User: The target is a bacterial HTH MarR-type domain-containing protein.

Target sequence: MLDETLTYALIKLMKAHRNQLAAALIPLGLHVGQELLLNQLWREDGLTQGELIARLGVEPPTVTKTLQRLERVGFVYRAPDPDRPRIGRVYLTDAGKALREPVEAIWRELDADLQRGFTQEERELLAKLLRVGQS

Starting binder: ENVMSEEQLAEFFRRLVPAFLREQFNQEEEAADRIDAGESEAQAFRDAEAAFLQFFLDFLANFLAQ

A model of the two together, with the target as the first chain:
């Protein structure tokens, strides 16, 4: 039975999470993935496009297109490095900075919703499994 | 027999989660690009979902072959 496999369960869980995230991001004017790029800038503003590509690990066209969209809607802007003008850096606008709190709240809420479906023992097992893979 | 050990599960998720987030991000942007180019939203998201499923199946097959 396909629907009794771990693979099927993982696909369902990931699809449900993606759909909930997408719906929650729409009122903020964001598509899924864009908040991951903004998260890099919330942690360290003024990154280059190359630094964003390296940190995100996504395909370079994804970063290029995402930056164009975020710039168009007014969440980021590009400016030359003040000391090295050939280097273009990406900065948050005030609107882009303001997105941090509601996006982080969305992720916490989705995480809380996910966790309510598990017992304490199950949560501890999941945390153990996820941490065993980290150095 | 086909049950992964705790160590295998931990390694699977450690490799899966970053790869999944990267591929999801790539596919969401490609879908947005196709919509901008005039493809219907329904078709663009179906194409993205199919590509994402293929990515996951390839990831699983590659992981199990090790």

All structures and effects here come from a model's assessment of the interface, not from measurement.

What happens with histidine in place of the binder's Leu9 and arginine in place of Glu29?

Model: Predicted affinity falls sharply. Binder Glu29 lies against target Thr62, Lys65 and Arg69, with a hydrogen bond to Thr66 and a salt bridge to Arg69, while Leu9 only grazes the target. The mutant has no reliable placement. Charge reversal beside two basic residues is a plausible cause, though the mutations are not separated.

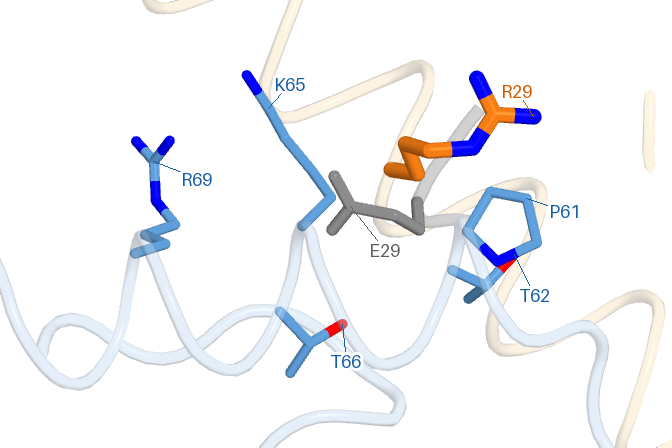
Arginine in place of Glu29 near target Thr62, Lys65, Thr66 and Arg69, with the old side chain gray, the new one orange and target residues blue. The close-ups each come from a single predicted structure, whose polar contacts are dashed; some don't hold up in repeat predictions, and the text doesn't count them.

User: And asparagine in place of Glu29, alone?

Model: This is a poorer predicted binder than the start, and its position on the target is uncertain. Shorter and neutral, asparagine cannot form the salt bridge to target Arg69, suggesting that glutamate's charge, reach or both matter.

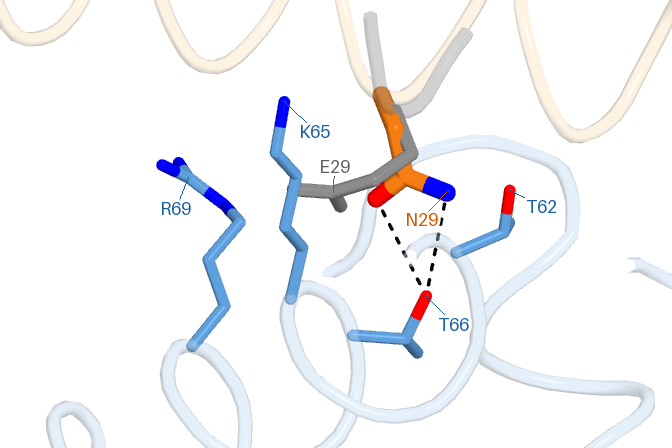
Asparagine in place of Glu29, with target Thr62, Lys65, Thr66 and Arg69.

User: What about histidine in place of Ala10 and phenylalanine in place of Glu49?

Model: The pair is predicted to be damaging. At the start, binder Ala10 touches target Val132, and Glu49, on the second helix, pairs with target Lys15. Crowding or the lost charge could be responsible, but there is no dependable mutant complex to inspect.

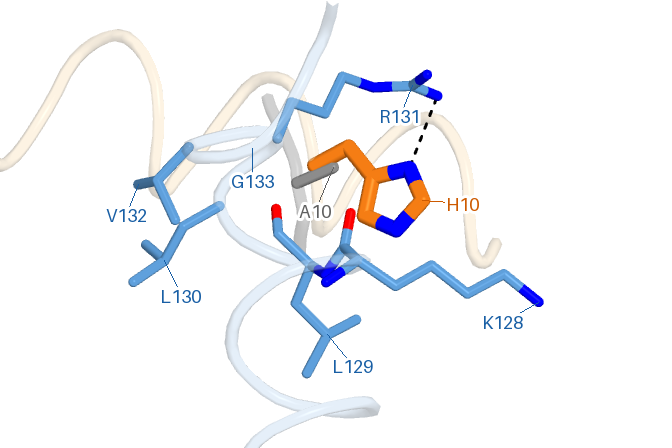
Histidine in place of Ala10, beside target residues Lys128 to Gly133.

User: Methionine in place of Phe25, with glutamate in place of Asp36?

Model: Both together are predicted to be tolerated, without a gain, so the start remains the current lead. Methionine keeps the ring's contacts with target Gly33, Leu36, Leu56 and Val58 but not Leu37, Thr62 or Thr66. The longer glutamate retains the bridge to target Arg69 and reaches Arg72 too. Gains and losses may cancel.

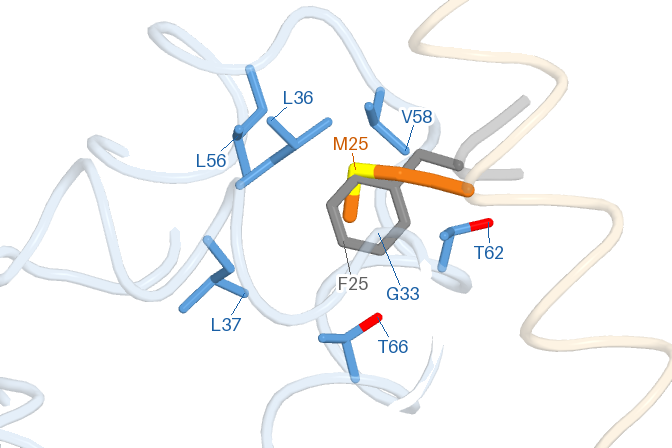
Methionine in place of Phe25, among target Gly33, Leu36, Leu37, Leu56, Val58, Thr62 and Thr66.

User: How about phenylalanine in place of Arg22 and serine in place of Asn26?

Model: By the model, this mutant is less likely to bind. Binder Arg22 rests on target Leu56, Gly57 and Val58, and Asn26 hydrogen-bonds to target Thr62 and the Glu59 backbone. The new contacts are uncertain, but serine may be too short to make those bonds.

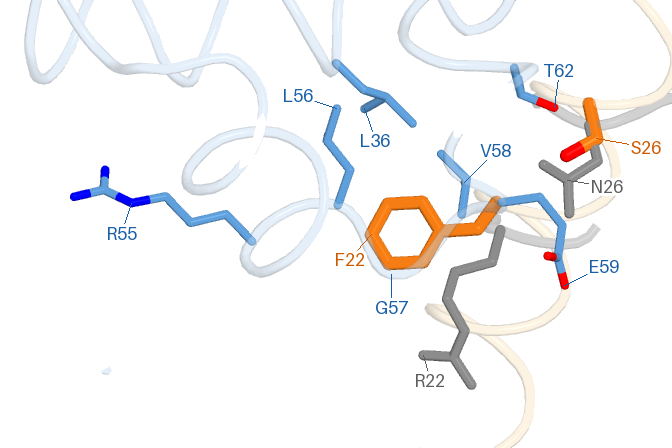
Phenylalanine in place of Arg22 and serine in place of Asn26, near target Leu56 to Glu59 and Thr62.

User: Arginine in place of Met4 and methionine in place of Phe20?

Model: Predicted affinity is about level, and neither is kept. Binder position 4 sits in a loop with no lasting target contact either way. At position 20, methionine leans on target Met14 as phenylalanine does, so a ring seems unnecessary.

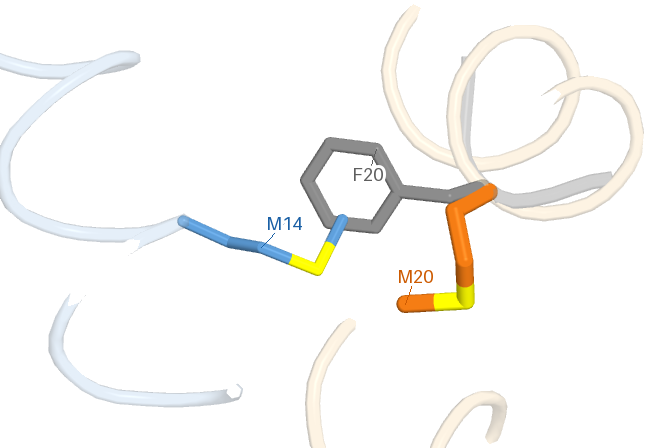
Methionine in place of Phe20, beside target Met14.

User: Tyrosine in place of Phe20 and asparagine in place of Phe45?

Model: The mutant is about as likely to bind, by the model, and the lead stands. Tyrosine stays against target Met14 and adds a hydrogen bond to its backbone, while binder position 45 gives up a faint contact with target Arg18. The extra bond brings no evident net benefit.

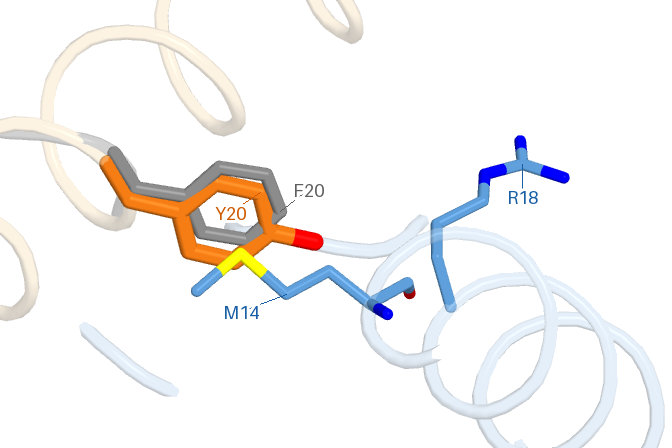
Tyrosine in place of Phe20, with target Met14 and Arg18.

User: What does aspartate in place of Asn26 do, with glutamate in place of Asp36?

Model: The combination is predicted to be neutral and is not carried forward. Aspartate, similar in shape to asparagine, preserves the hydrogen bonds to target Thr62 and the Glu59 backbone, but brings negative charge near Glu59. Binder Glu36 again bridges to target Arg69 and Arg72, perhaps offsetting that repulsion.

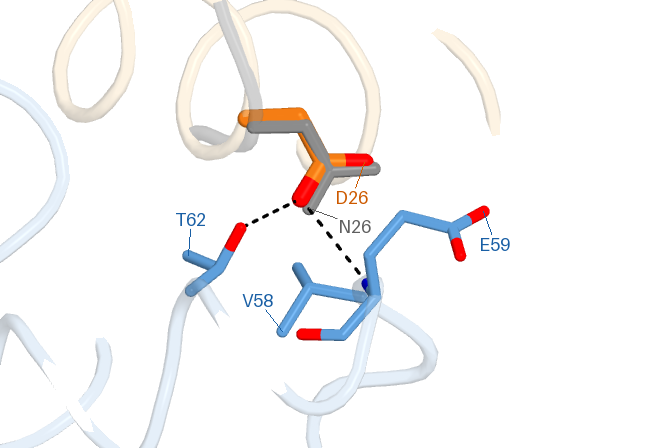
Aspartate in place of Asn26, with target Val58, Glu59 and Thr62.

User: Asparagine in place of Ala10 and phenylalanine in place of Glu28?

Model: Predicted affinity falls, and the model cannot settle on a complex. Binder Glu28 touches target Val32 and forms a salt bridge with Arg18, which phenylalanine cannot replace. Asparagine adds polar bulk where alanine meets target Val132. Either could contribute.

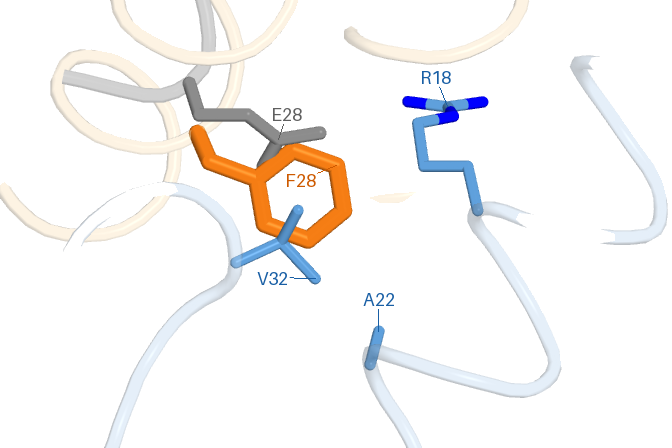
Phenylalanine in place of Glu28, near target Arg18, Ala22 and Val32.

User: Glycine in place of Ala10 and arginine in place of Phe45?

Model: This is a better predicted binder and becomes the current lead. Glycine loses alanine's contact with target Val132 and only brushes Leu129. Arginine puts a positive charge near target Arg18, which the old ring scarcely reaches. These contacts do not explain the gain.

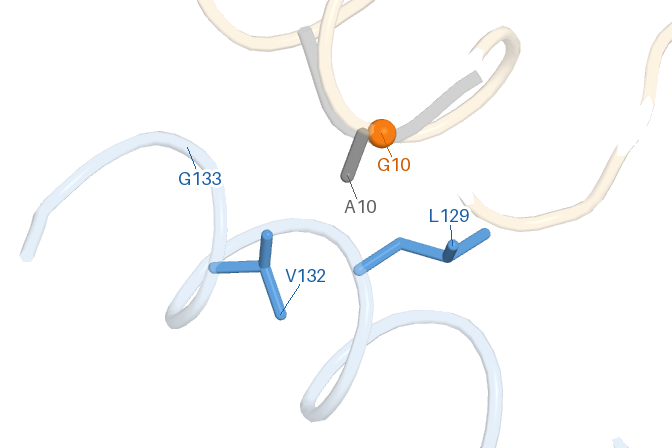
Glycine in place of Ala10, with target Leu129, Val132 and Gly133.

User: On that lead, alanine in place of Glu29 and histidine in place of Phe56?

Model: The model makes this mutant less likely to bind, with no trustworthy pose. Alanine cannot keep the salt bridge to target Arg69. Binder Phe56 covers target Leu10, Ile11 and Met14, a hydrophobic patch that probably suits the more polar histidine less well.

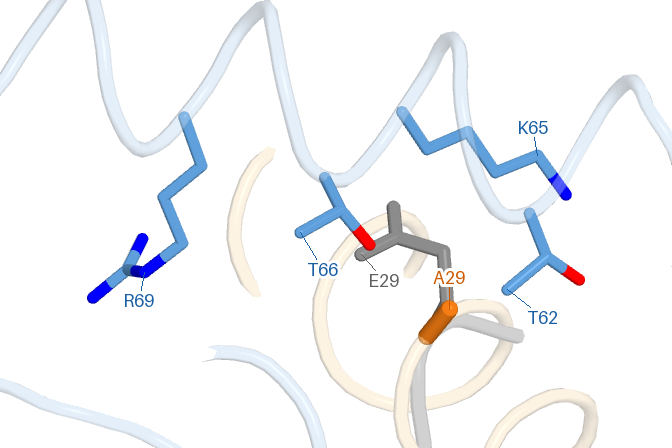
Alanine in place of Glu29, with target Thr62, Lys65, Thr66 and Arg69.

User: Valine in place of Phe25 and tyrosine in place of Glu49?

Model: Together they are predicted to be damaging. Binder Phe25 nestles among target residues including Leu36, Leu37, Leu56 and Val58, a space that short, branched valine may underfill. Tyrosine removes the charge that pairs with target Lys15. Both explanations are inferences, since the mutant's placement is unresolved.

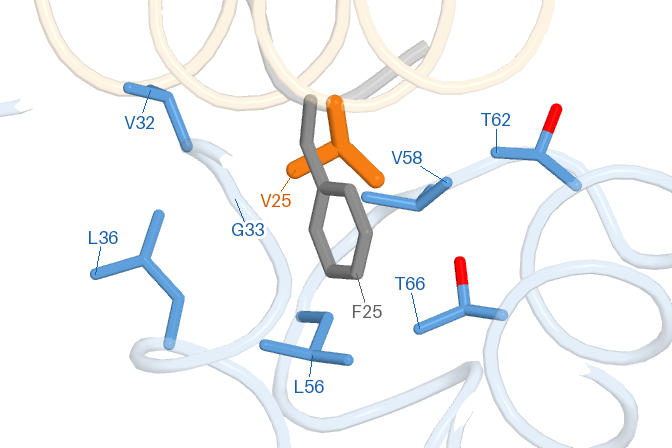
Valine in place of Phe25, near target Gly33, Leu36, Leu56, Val58, Thr62 and Thr66.

User: What about leucine in place of Ala32?

Model: Predicted affinity rises, and this mutation joins the lead. Leucine keeps alanine's packing and backbone hydrogen bond with target Arg69 and also reaches His31. Binder Glu28 gains a hydrogen bond to that histidine, although Glu29 loses its bond to target Thr66. As the only mutation, leucine earns the credit, probably by covering more surface.

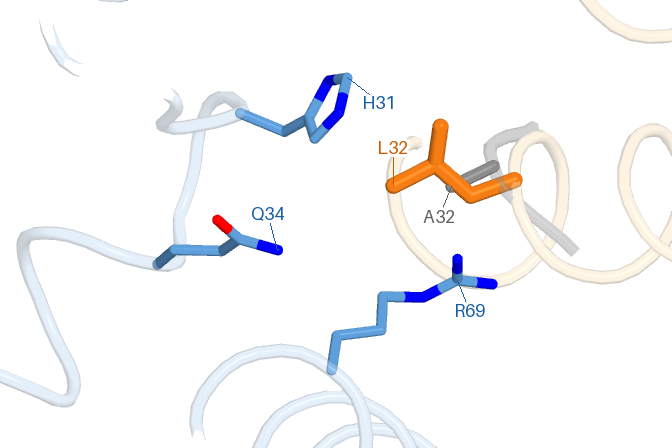
Leucine in place of Ala32, with target His31, Gln34 and Arg69.

User: Leucine in place of Phe13 and lysine in place of Glu30?

Model: The pair is predicted to be advantageous, and both are kept. Binder Leu13 still touches target Leu10 but lacks the ring's contact with Leu130. Glu30 has no steady partner, whereas lysine forms a salt bridge with target Glu59. That charge match may outweigh the lost packing, though its share is not isolated.

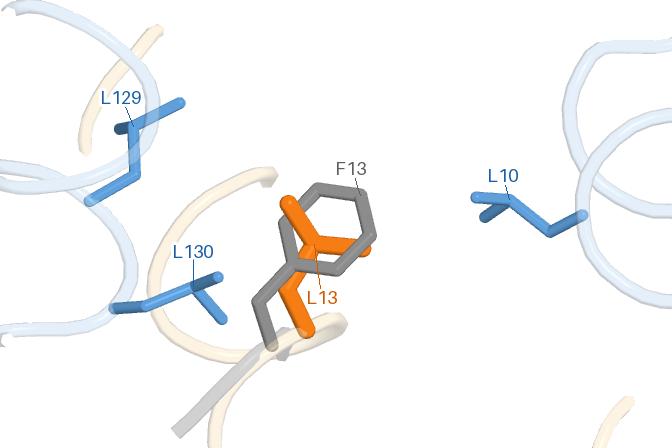
Leucine in place of Phe13, with target Leu10, Leu129 and Leu130.

User: Tryptophan in place of Leu21 and aspartate in place of Leu32?

Model: This mutant is a poorer predicted binder than the current lead. Binder Leu21 hardly meets the target, while tryptophan lies against target His17 and Trp107. Aspartate hydrogen-bonds to target His31 but loses leucine's packing against Arg69. That loss, or the cost of partly burying a charge, may outweigh the added contacts, though tryptophan could also be at fault.

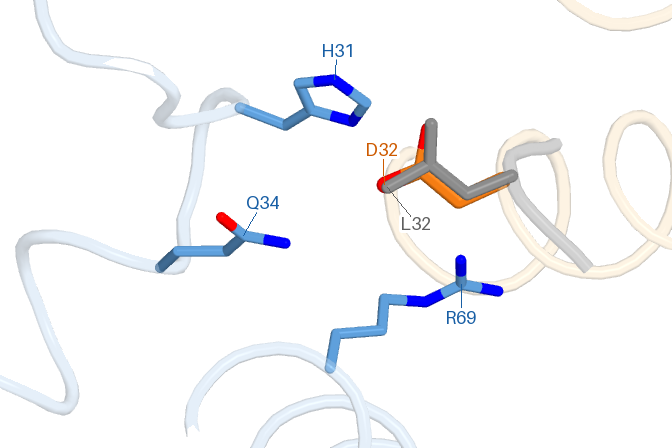
Aspartate in place of Leu32, with target His31, Gln34 and Arg69.

User: Phenylalanine in place of Leu16 and serine in place of Leu60?

Model: Predicted affinity hardly moves, so the lead is unchanged. Phenylalanine extends leucine's contact with target Met14 to Leu10, and serine turns a glancing contact with target Thr7 into a hydrogen bond. More contacts do not necessarily make a better prediction.

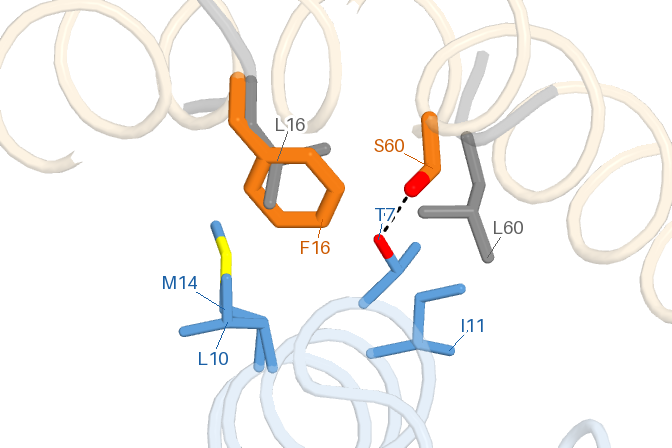
Phenylalanine in place of Leu16 and serine in place of Leu60, with target Thr7, Leu10, Ile11 and Met14.

User: Asparagine in place of Phe20 and leucine in place of Phe52?

Model: By the model, this mutant is more likely to bind, and it becomes the current lead. Asparagine maintains contact with target Met14, and leucine rests on target Arg18, where Phe52 has no stable contact. Arg18 switches its salt bridge from binder Glu28 to Glu49, and binder Leu53 and Phe56 pick up target Ile11 and Leu10, respectively. The smaller side chains may let the second helix sit more snugly.

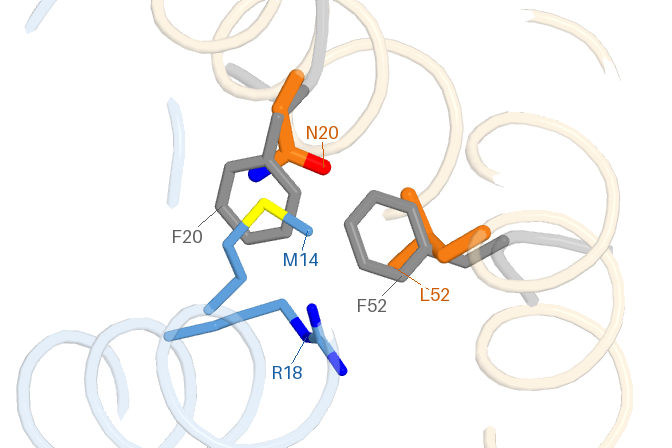
Asparagine in place of Phe20 and leucine in place of Phe52, with target Met14 and Arg18.

User: Leucine in place of Asp33 and tyrosine in place of Phe56?

Model: The pair is predicted to be severely damaging, leaving no credible complex. Leucine cannot keep aspartate's salt bridge to target Lys65. Tyrosine adds a hydroxyl to a ring set against target Thr7, Leu10, Ile11 and Met14, where it may lack room or a partner.

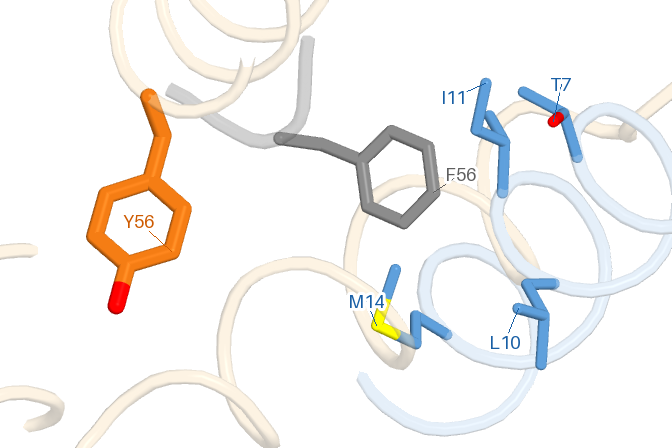
Tyrosine in place of Phe56, laid onto the earlier design's pose, with target Thr7, Leu10, Ile11 and Met14.

User: Asparagine in place of Phe25 and histidine in place of Asn26?

Model: Predicted affinity falls steeply, and the binder cannot be placed with confidence. Asparagine probably substitutes poorly for a ring surrounded by target Gly33, Gln34, Leu37, Val58, Thr62 and Thr66. Next door, the bulkier histidine may disrupt the hydrogen bonds to target Glu59 and Thr62.

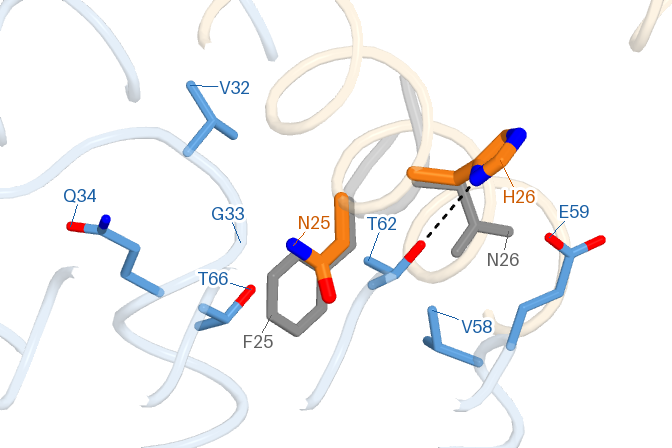
Asparagine in place of Phe25 and histidine in place of Asn26, near target Gly33, Gln34, Val58, Glu59, Thr62 and Thr66.

User: Which design is best overall, and what does this target want?

Model: The best has glycine in place of Ala10, leucine in place of Phe13, Ala32 and Phe52, asparagine in place of Phe20, lysine in place of Glu30 and arginine in place of Phe45. It is a far better predicted binder than the start, with a confidently modelled interface.

Its sequence: ENVMSEEQLGEFLRRLVPANLREQFNQEEKALDRIDAGESEAQARRDAEAALLQFFLDFLANFLAQ

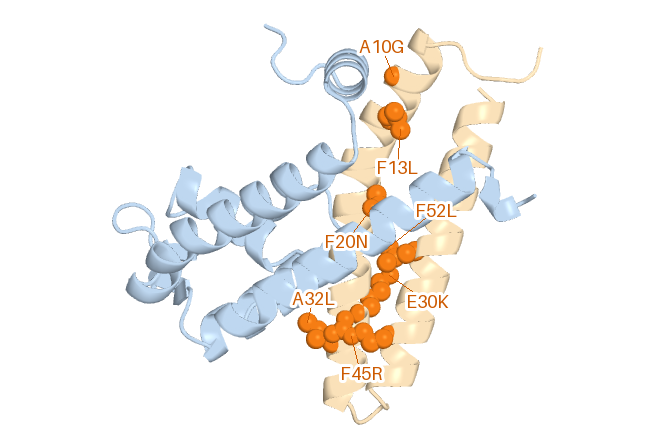
The final complex, with the target pale blue, the binder pale orange and side chains that differ from the start as orange spheres.

The predictions favor two hydrophobic anchors: binder Phe25 beside target Leu37 and Val58, where methionine also appears tolerated, and Phe56 over target Leu10, Ile11 and Met14. They favor acidic residues at binder positions 29, 33 and 36, facing target Lys65 and Arg69, with the clearest evidence for Glu29. Position 26 suits asparagine or aspartate, bonding to target Thr62 and the Glu59 backbone, and position 32 suits leucine, spanning target His31 and Arg69. Binder Lys30 opposite target Glu59, and Glu49 and Leu52 by target Arg18, are also part of the favored interface, while position 20 accepts varied side chains.

The predictions argue against neutralizing or reversing Glu29. More tentatively, since these mutations come in pairs, they disfavor small or polar residues at binder position 25, polar rings at 56, aspartate at 32, enlarging position 10, and removing the acids at 28, 33 or 49.